# Fitting a minibinder to a YmaF family protein

A surface built from strands and loops poses an awkward chemical problem. Greasy side chains lie among polar and charged ones, and a partner has to cover the former without stripping water from the latter and offering nothing in return. Here the surface belongs to a YmaF family protein from Paenibacillus, and the partner is a 68-residue minibinder. All structures and binding effects are computed, not measured, and may be mistaken.

Target sequence: MSEFIRIDNNRGIVQPVVQTTEAPAFAHAHYFQTITDVTLDHAHRMELFTYPVNGNSTDGHVHTFQGHTLMADGHFHRYVGTTGPAVGLPNGEHYHRIVSRVDDEPFITQGNFYTTILTIPRHTHTYSGVTGRGIGSAVDPESVS

Starting binder: MRIKMIEFRKGRRSLVFIIKEEGDRAKLWVFWLDENGRTYFEYNSDEEYSPEEVERIMREFLELFRRQ

In silico complex, binder last:
């Protein structure tokens, strides 16, 4: 079950009546979950939300994203990337394609930080897939007064 | 599984929370957007939080956001 709530810090801001197909866009993000390729007999699960941006299904926008993989084989990798351009769907929603690779430095969490693991050689994994549809593109009238 | 997205605006800048809930636990992502709608700061944690903890963390970020 998904729920989207927008709260305007300035309650007096009323968007103009939308007379175009490109109303002022509000921030939206996409969920992406995948498993990397198998390299050195292991793969990593990945779960992320793209960075939110303003955009719509026809403007060719992209999202950046970053994070770290889930642990596998005693380590994780960091990643940073950019999606492909928005791919429109018949219902006006959109998604993005992601094709990228993780950083080649292996890390492990140590308390409140992470550090490299010297006994694991540097290596990378490729990953690809498509995002879910946009989250947060609809305006919810519920707001903090 | 439930995903919530909450956006707070101040002028043309935004603070965005994404909360992924499973049962009584949640994961939290926080994004600061500039005047062009681009994220310039992100916070997320591998920790799972209770609803009360999520509200506390959100309130702390809102206080920082409103001072800017």
């Amino acid at each position: 079950m998904s729920e989207f709530i927008r709260i305007d810090n300035n309650r007096g801001i009323v968007q103009p009546v939308v007379q175009t197909t490109e109303a002022p866009a509000f921030a939206h993000a996409h969920y992406f979950q995948t498993i990397t390729d198998v390299t050195l007999d292991h793969a990593h699960r990945m779960e992320l939300f793209t960075y939110p941006v303003n955009g719509n299904s026809t403007d060719g926008h992209v999202h950046t994203f970053q994070g770290h993989t889930l642990m596998a084989d005693g380590h994780f990798h960091r990643y940073v990337g950019t999606t492909g351009p928005a791919v429109g769907l018949p219902n006006g929603e959109h998604y993005h394609r992601i094709v990228s690779r993780v950083d080649d430095e292996p890390f492990i969490t140590q308390g409140n930080f992470y550090t490299t693991i010297l006994t694991i050689p540097r290596h990378t994994h490729t990953y690809s897939g498509v995002t879910g549809r946009g989250i947060g593109s609809a305006v919810d009238p519920e707001s903090v007064s | 599984m439930r995903i919530k997205m909450i956006e707070f605006r101040k002028g043309r800048r935004s603070l965005v929370f994404i909360i992924k809930e499973e049962g009584d636990r949640a994961k939290l992502w926080v994004f600061w957007l500039d005047e062009n709608g681009r994220t310039y700061f992100e916070y997320n944690s591998d920790e799972e939080y209770s609803p009360e903890e999520v509200e506390r963390i959100m309130r702390e970020f809102l206080e920082l956001f409103r001072r800017q």

Each round mutates the working design, meaning the best so far. At the outset, the binder cannot be placed reliably on the target.

## Round 1: M1Q

Predicted affinity is essentially unchanged by M1Q, so the binder keeps Met1. The glutamine sits at the N-terminus and finds no consistent partner on the target.

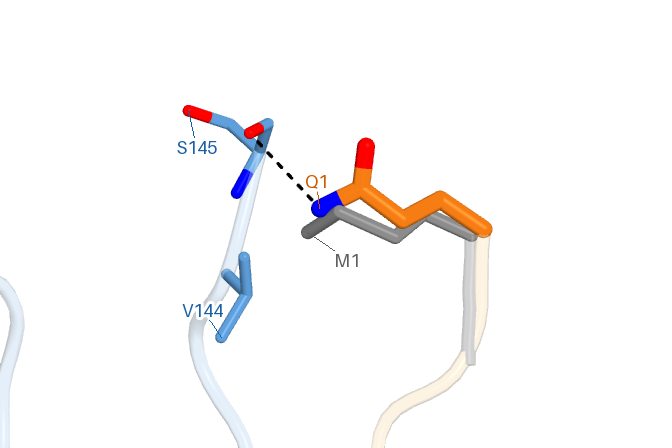
M1Q near target Val144 and Ser145, with the old side chain gray, the new one orange and target residues blue. These views use one predicted model apiece and draw its polar contacts as dashes; the description keeps to bonds found in a majority of the models.

## Round 2: E42L

E42L, in the binder's fourth strand, is computed to be unfavorable and is dropped. Neither version docks convincingly, so contacts cannot tell us why.

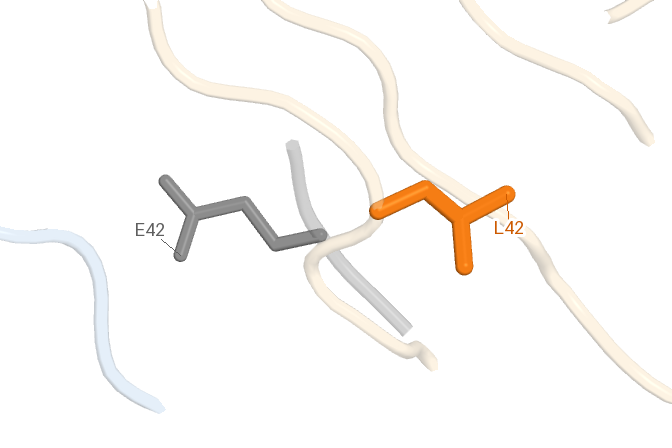
E42L, with no target residue close enough to draw.

## Round 3: E7Q

With E7Q, predicted affinity rises, and the mutation is kept. The binder now has a definite placement, with Gln7 of its first strand against target Phe26. A neutral amide may be easier than a carboxylate to shelter beside that ring.

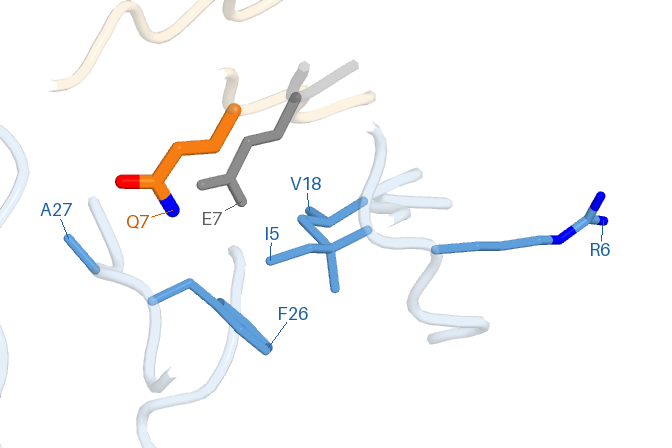
E7Q with target Phe26, Ala27 and nearby residues.

## Round 4: L62F

L62F, in the binder's helix, makes little difference to predicted binding and is not retained. Leu62 has no regular partner, whereas the phenylalanine reaches target Phe4 as the binder shifts. An extra contact evidently need not bring a net gain.

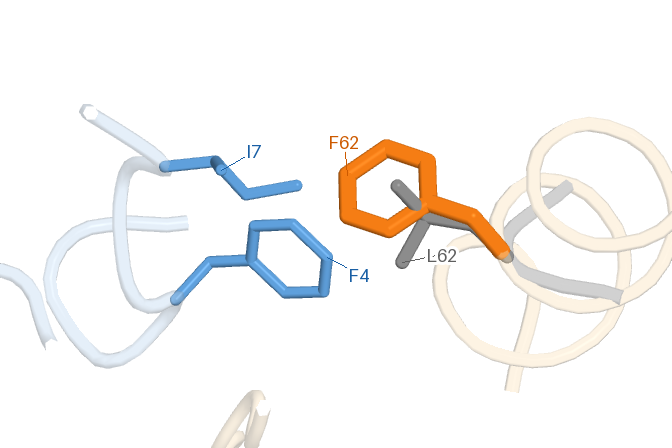
L62F with target Phe4 and Ile7.

## Round 5: L62V

L62V is computed to be neutral, and Leu62 stays. Like leucine, valine makes no lasting contact, although the binder moves and its Met5 meets target Gly136. The position seems to tolerate hydrophobic residues of different sizes.

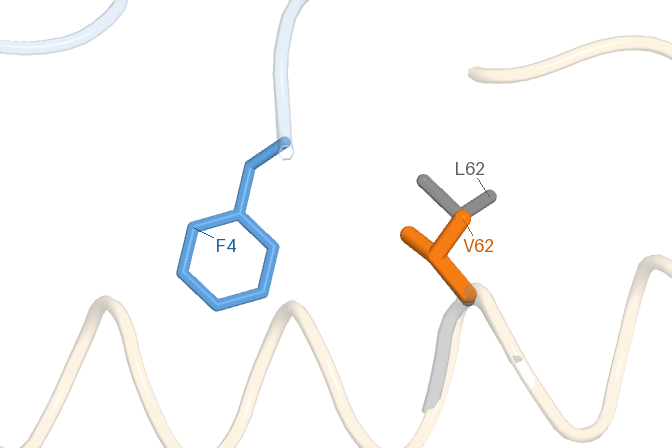
L62V with target Phe4.

## Round 6: F31R

F31R is predicted to impair binding and is discarded. Phe31, on the binder's third strand, lies against target Tyr51 and Pro52, and with arginine the docking becomes uncertain. A flexible, charged side chain is probably a poor substitute against those two rings.

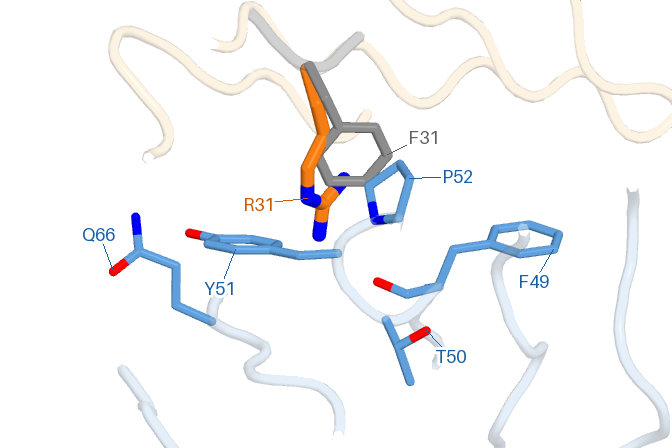
F31R overlaid on the earlier pose, with target Phe49, Tyr51 and Pro52.

## Round 7: M5W

Predicted affinity increases with M5W, which joins the working design. In the first strand, Met5 touches target His28, Pro52 and Ile135; tryptophan keeps these and adds Ala27 and Gly136. Such small residues leave backbone accessible to a flat indole, which plausibly outweighs binder Val16 leaving target Pro52 as the pose adjusts.

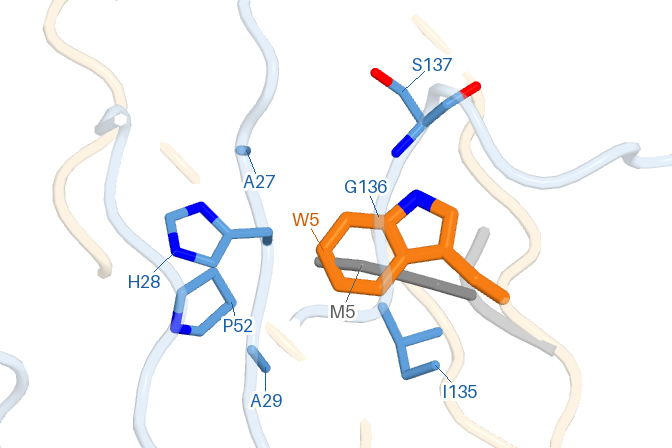
M5W with target Ala27, His28, Pro52, Ile135 and Gly136.

## Round 8: G37L

G37L is predicted to stabilize the complex and is carried forward. The binder's loop glycine only grazes target Pro52, Val53 and Asn54. Leucine, with some repositioning, rests on target Ala27 and Asn54, presumably covering surface that glycine leaves open.

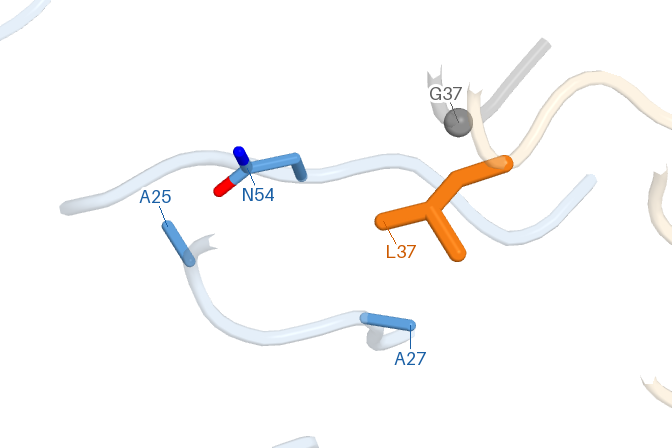
G37L with target Ala25, Ala27 and Asn54.

## Round 9: Q7R, E42H and D46E

Together, Q7R, E42H and D46E are computed to be favorable, and all are kept. Binder loop residue Asp46 only skims target His68 and Thr69, while the longer glutamate lies against His68 and hydrogen-bonds to it. Arg7 trades glutamine's contact, by now with target Pro141, for glancing ones with Ala27, Asp140 and Glu142. His42 stays on target Tyr51 but loses the hydrogen bond to Gln66.

As the binder shifts, its Ile3 gains target Ile135, while its Lys20 and Leu37 lose packing on target Glu47 and Ala27, respectively. The reach of Glu46 is an attractive explanation, but no mutation is tested alone.

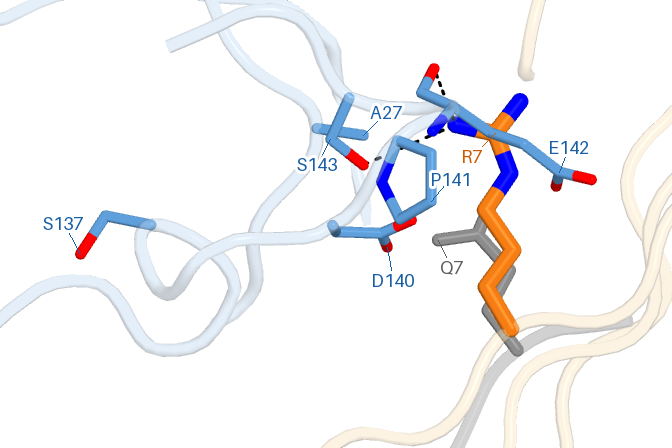
Q7R with target Ala27, Asp140, Pro141 and Glu142.

## Round 10: W5S

Predicted affinity falls sharply with W5S, so Trp5 stays. The indole spans target Ala27, His28, Pro52, Ile135 and Gly136, whereas serine, in a shifted pose, merely brushes the stretch from Ile135 to Ala138. Tryptophan outdoes both methionine and serine, suggesting that broad coverage matters here.

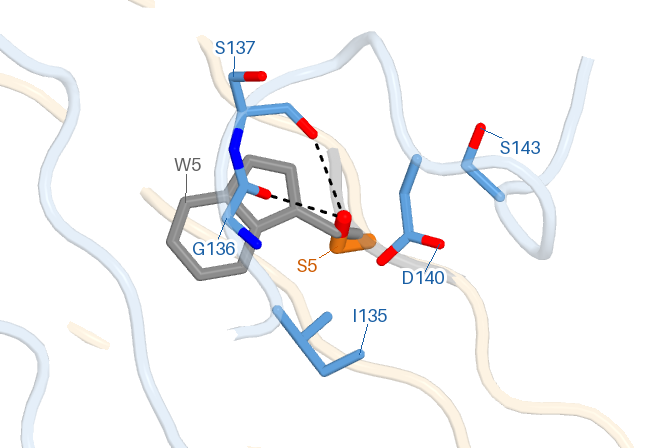
W5S with target Ile135, Gly136 and Ser137.

## Round 11: K20A, F31L and L37E

The combination of K20A, F31L and L37E is predicted to destabilize the complex severely and is rejected. In the working design, Lys20 hydrogen-bonds to target Tyr31 and forms a salt bridge with Glu47, Phe31 covers target Thr50 through Pro52, and Leu37 meets target Asn54. The variant has no dependable placement. Losing the charge pair, removing the ring and making the loop acidic could each contribute.

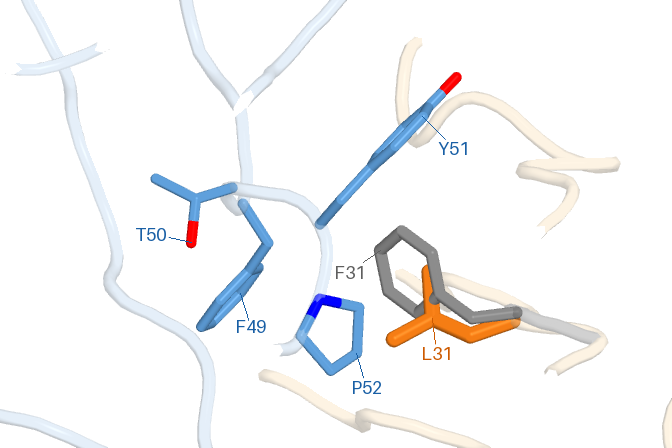
F31L overlaid on the earlier pose, with target Phe49 through Pro52.

## Round 12: K27Q, L33I and L37I

Predicted affinity decreases steeply with K27Q, L33I and L37I, and none is kept. Binder Lys27 forms a salt bridge with target Glu47, which neutral glutamine hardly touches. Ile33 preserves the contact with target Pro52, but Ile37 leaves target Asn54 and only grazes Gln19. The binder docks differently altogether, so the lost charge cannot be separated from the effects of branching near the backbone.

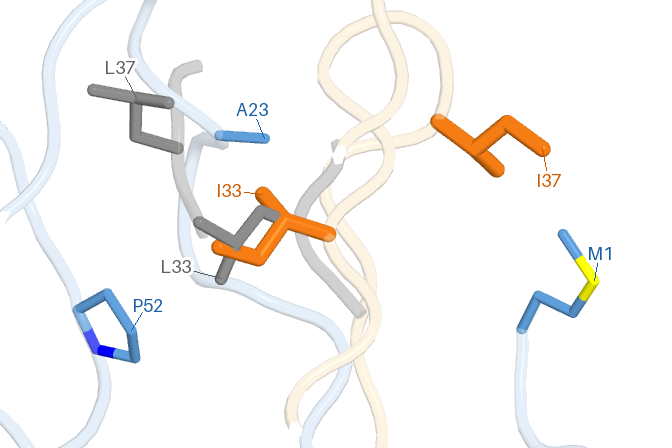
L37I and L33I with target Met1, Ala23 and Pro52.

## Round 13: T39V

T39V leaves predicted affinity about level, and Thr39 remains. Either residue in this binder loop leans on target Tyr51, so the hydroxyl appears dispensable. A shift returns binder Leu37 to target Ala27 without evident benefit.

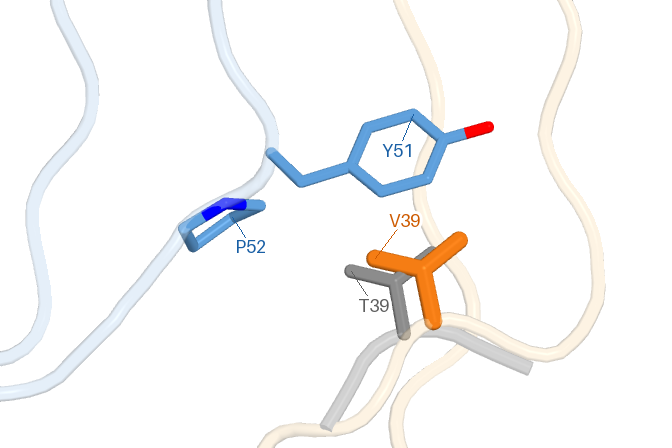
T39V with target Tyr51 and Pro52.

## Round 14: R7P, L37N and H42E

As a set, R7P, L37N and H42E are computed to be unfavorable and are dropped. This is despite new hydrogen bonds from Asn37 to target Asn54 and from Glu42 to target Gln66, in a shifted pose. Pro7 loses arginine's light contacts and, lacking a backbone NH, may disturb the first strand. The contacts alone do not explain the result.

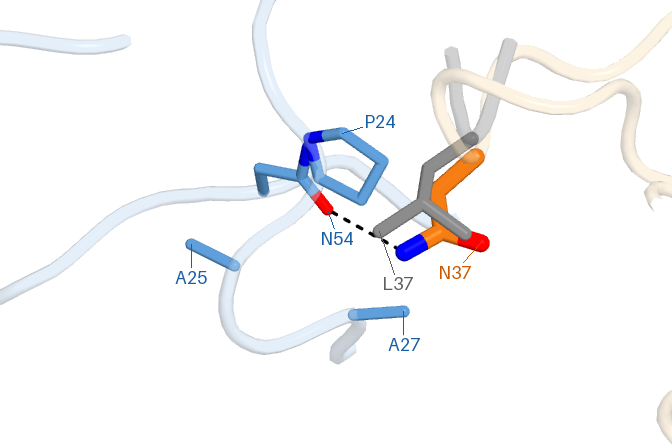
L37N with target Ala27 and Asn54.

## Round 15: T39V, H42G and E46D

Combining T39V, H42G and E46D is predicted to impair binding, so the working design stands. Val39 still touches target Tyr51, but Gly42 abandons that ring, and Asp46 loses target His68 and just brushes Leu70. Since T39V alone is neutral, suspicion falls on the other two mutations, separately or together.

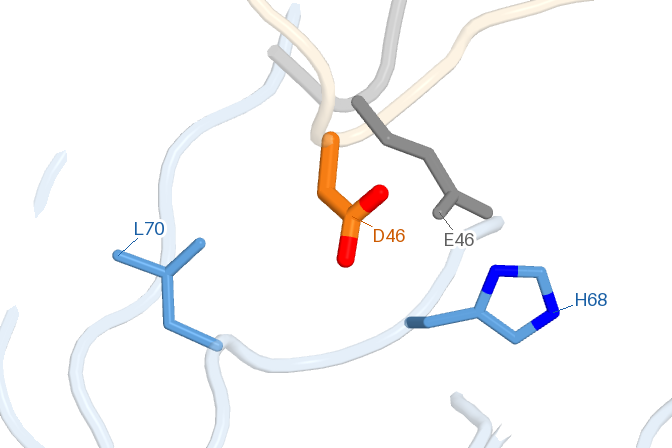
E46D with target His68 and Leu70.

## Round 16: I3Y

I3Y is predicted to improve binding and is adopted. Ile3, in the first strand, already contacts target Phe49 and Ile135, and tyrosine extends the cluster to target Tyr31. The added aromatic packing seems to repay the loss of binder Lys20's hydrogen bond to that same residue.

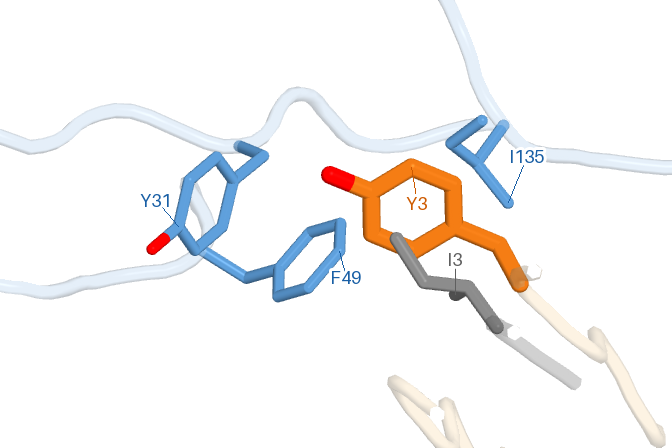
I3Y with target Tyr31, Phe49 and Ile135.

## Round 17: K4R, F8K and Y43W

Predicted affinity rises with K4R, F8K and Y43W, and all three are retained. Binder Phe8 simply lies against target Glu142, whereas lysine forms a salt bridge with it and also contacts Val144. Binder positions 4 and 43 have no persistent partner before or after, and His42 loses packing against target Gln66. The new charge pair is the most visible explanation, though the other mutations might act through the binder's fold.

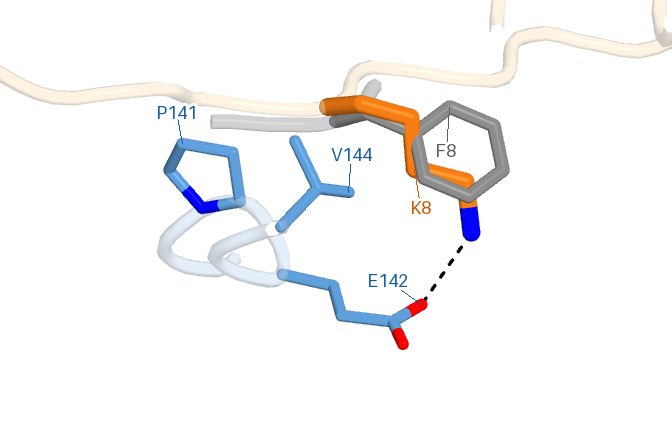
F8K with target Pro141, Glu142 and Val144.

## Round 18: E46Y

Computed binding holds steady with E46Y, so Glu46 stays. Tyrosine also sits against target His68 and hydrogen-bonds to its backbone. Both residues apparently offer enough reach and a suitable polar tip.

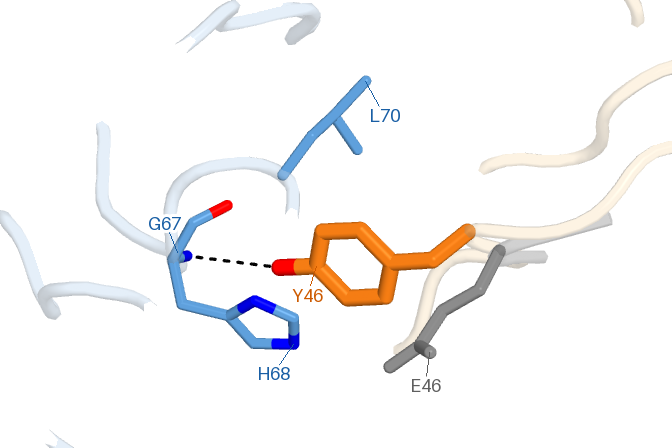
E46Y with target Gly67, His68 and Leu70.

## Round 19: I18T

I18T has no appreciable effect on predicted affinity and is not adopted. Either side chain on the binder's second strand touches target Phe49, suggesting that threonine's smaller branched shape suffices. Elsewhere, binder Arg66 picks up target Ser145.

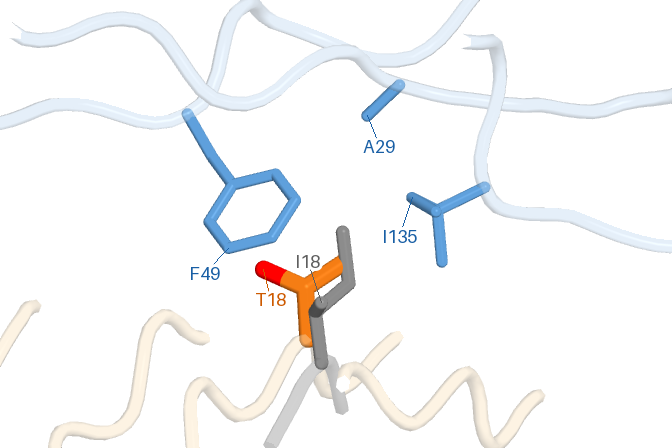
I18T with target Ala29, Phe49 and Ile135.

## The resulting design

The best design is the one from round 17, carrying I3Y, K4R, M5W, E7R, F8K, G37L, E42H, Y43W and D46E relative to the start. Its predicted binding is far better, and its interface is modelled with confidence.

Final binder: MRYRWIRKRKGRRSLVFIIKEEGDRAKLWVFWLDENLRTYFHWNSEEEYSPEEVERIMREFLELFRRQ

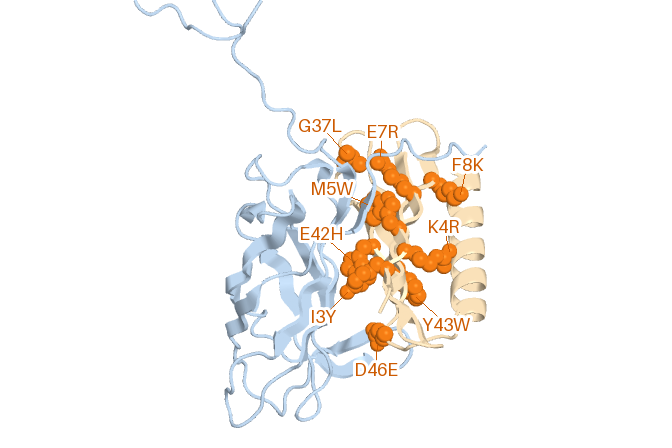
The final complex, with the target pale blue, the binder pale orange and side chains that differ from the start as orange spheres.

## What this target wants

The predictions favor a sheet that presents broad aromatic side chains. Binder Trp5 spans target His28, Pro52 and Ile135, binder Tyr3 meets target Tyr31 and Phe49, and binder Phe31 covers target Tyr51 and Pro52. Binder Trp29 also lies over target Glu47 through Phe49, though it is never varied.

Around this core, they favor leucine at binder position 37 against target Asn54, and a long hydrogen-bonding residue, glutamate or tyrosine, at 46 against target His68. Lysines meet the target's acids, with binder positions 20 and 27 at Glu47 and position 8 at Glu142, while binder His42 hydrogen-bonds to target Tyr51. Support for the lysines and the histidine comes only from combined mutations. Binder Arg9 adds backbone hydrogen bonds to target Glu142 and Val144.

The clearest things to avoid in the binder are a small polar residue at 5 and arginine at 31. Removing the lysines that face target Glu47, or putting proline or glycine into the contacting strands, also looks risky, though less certainly so.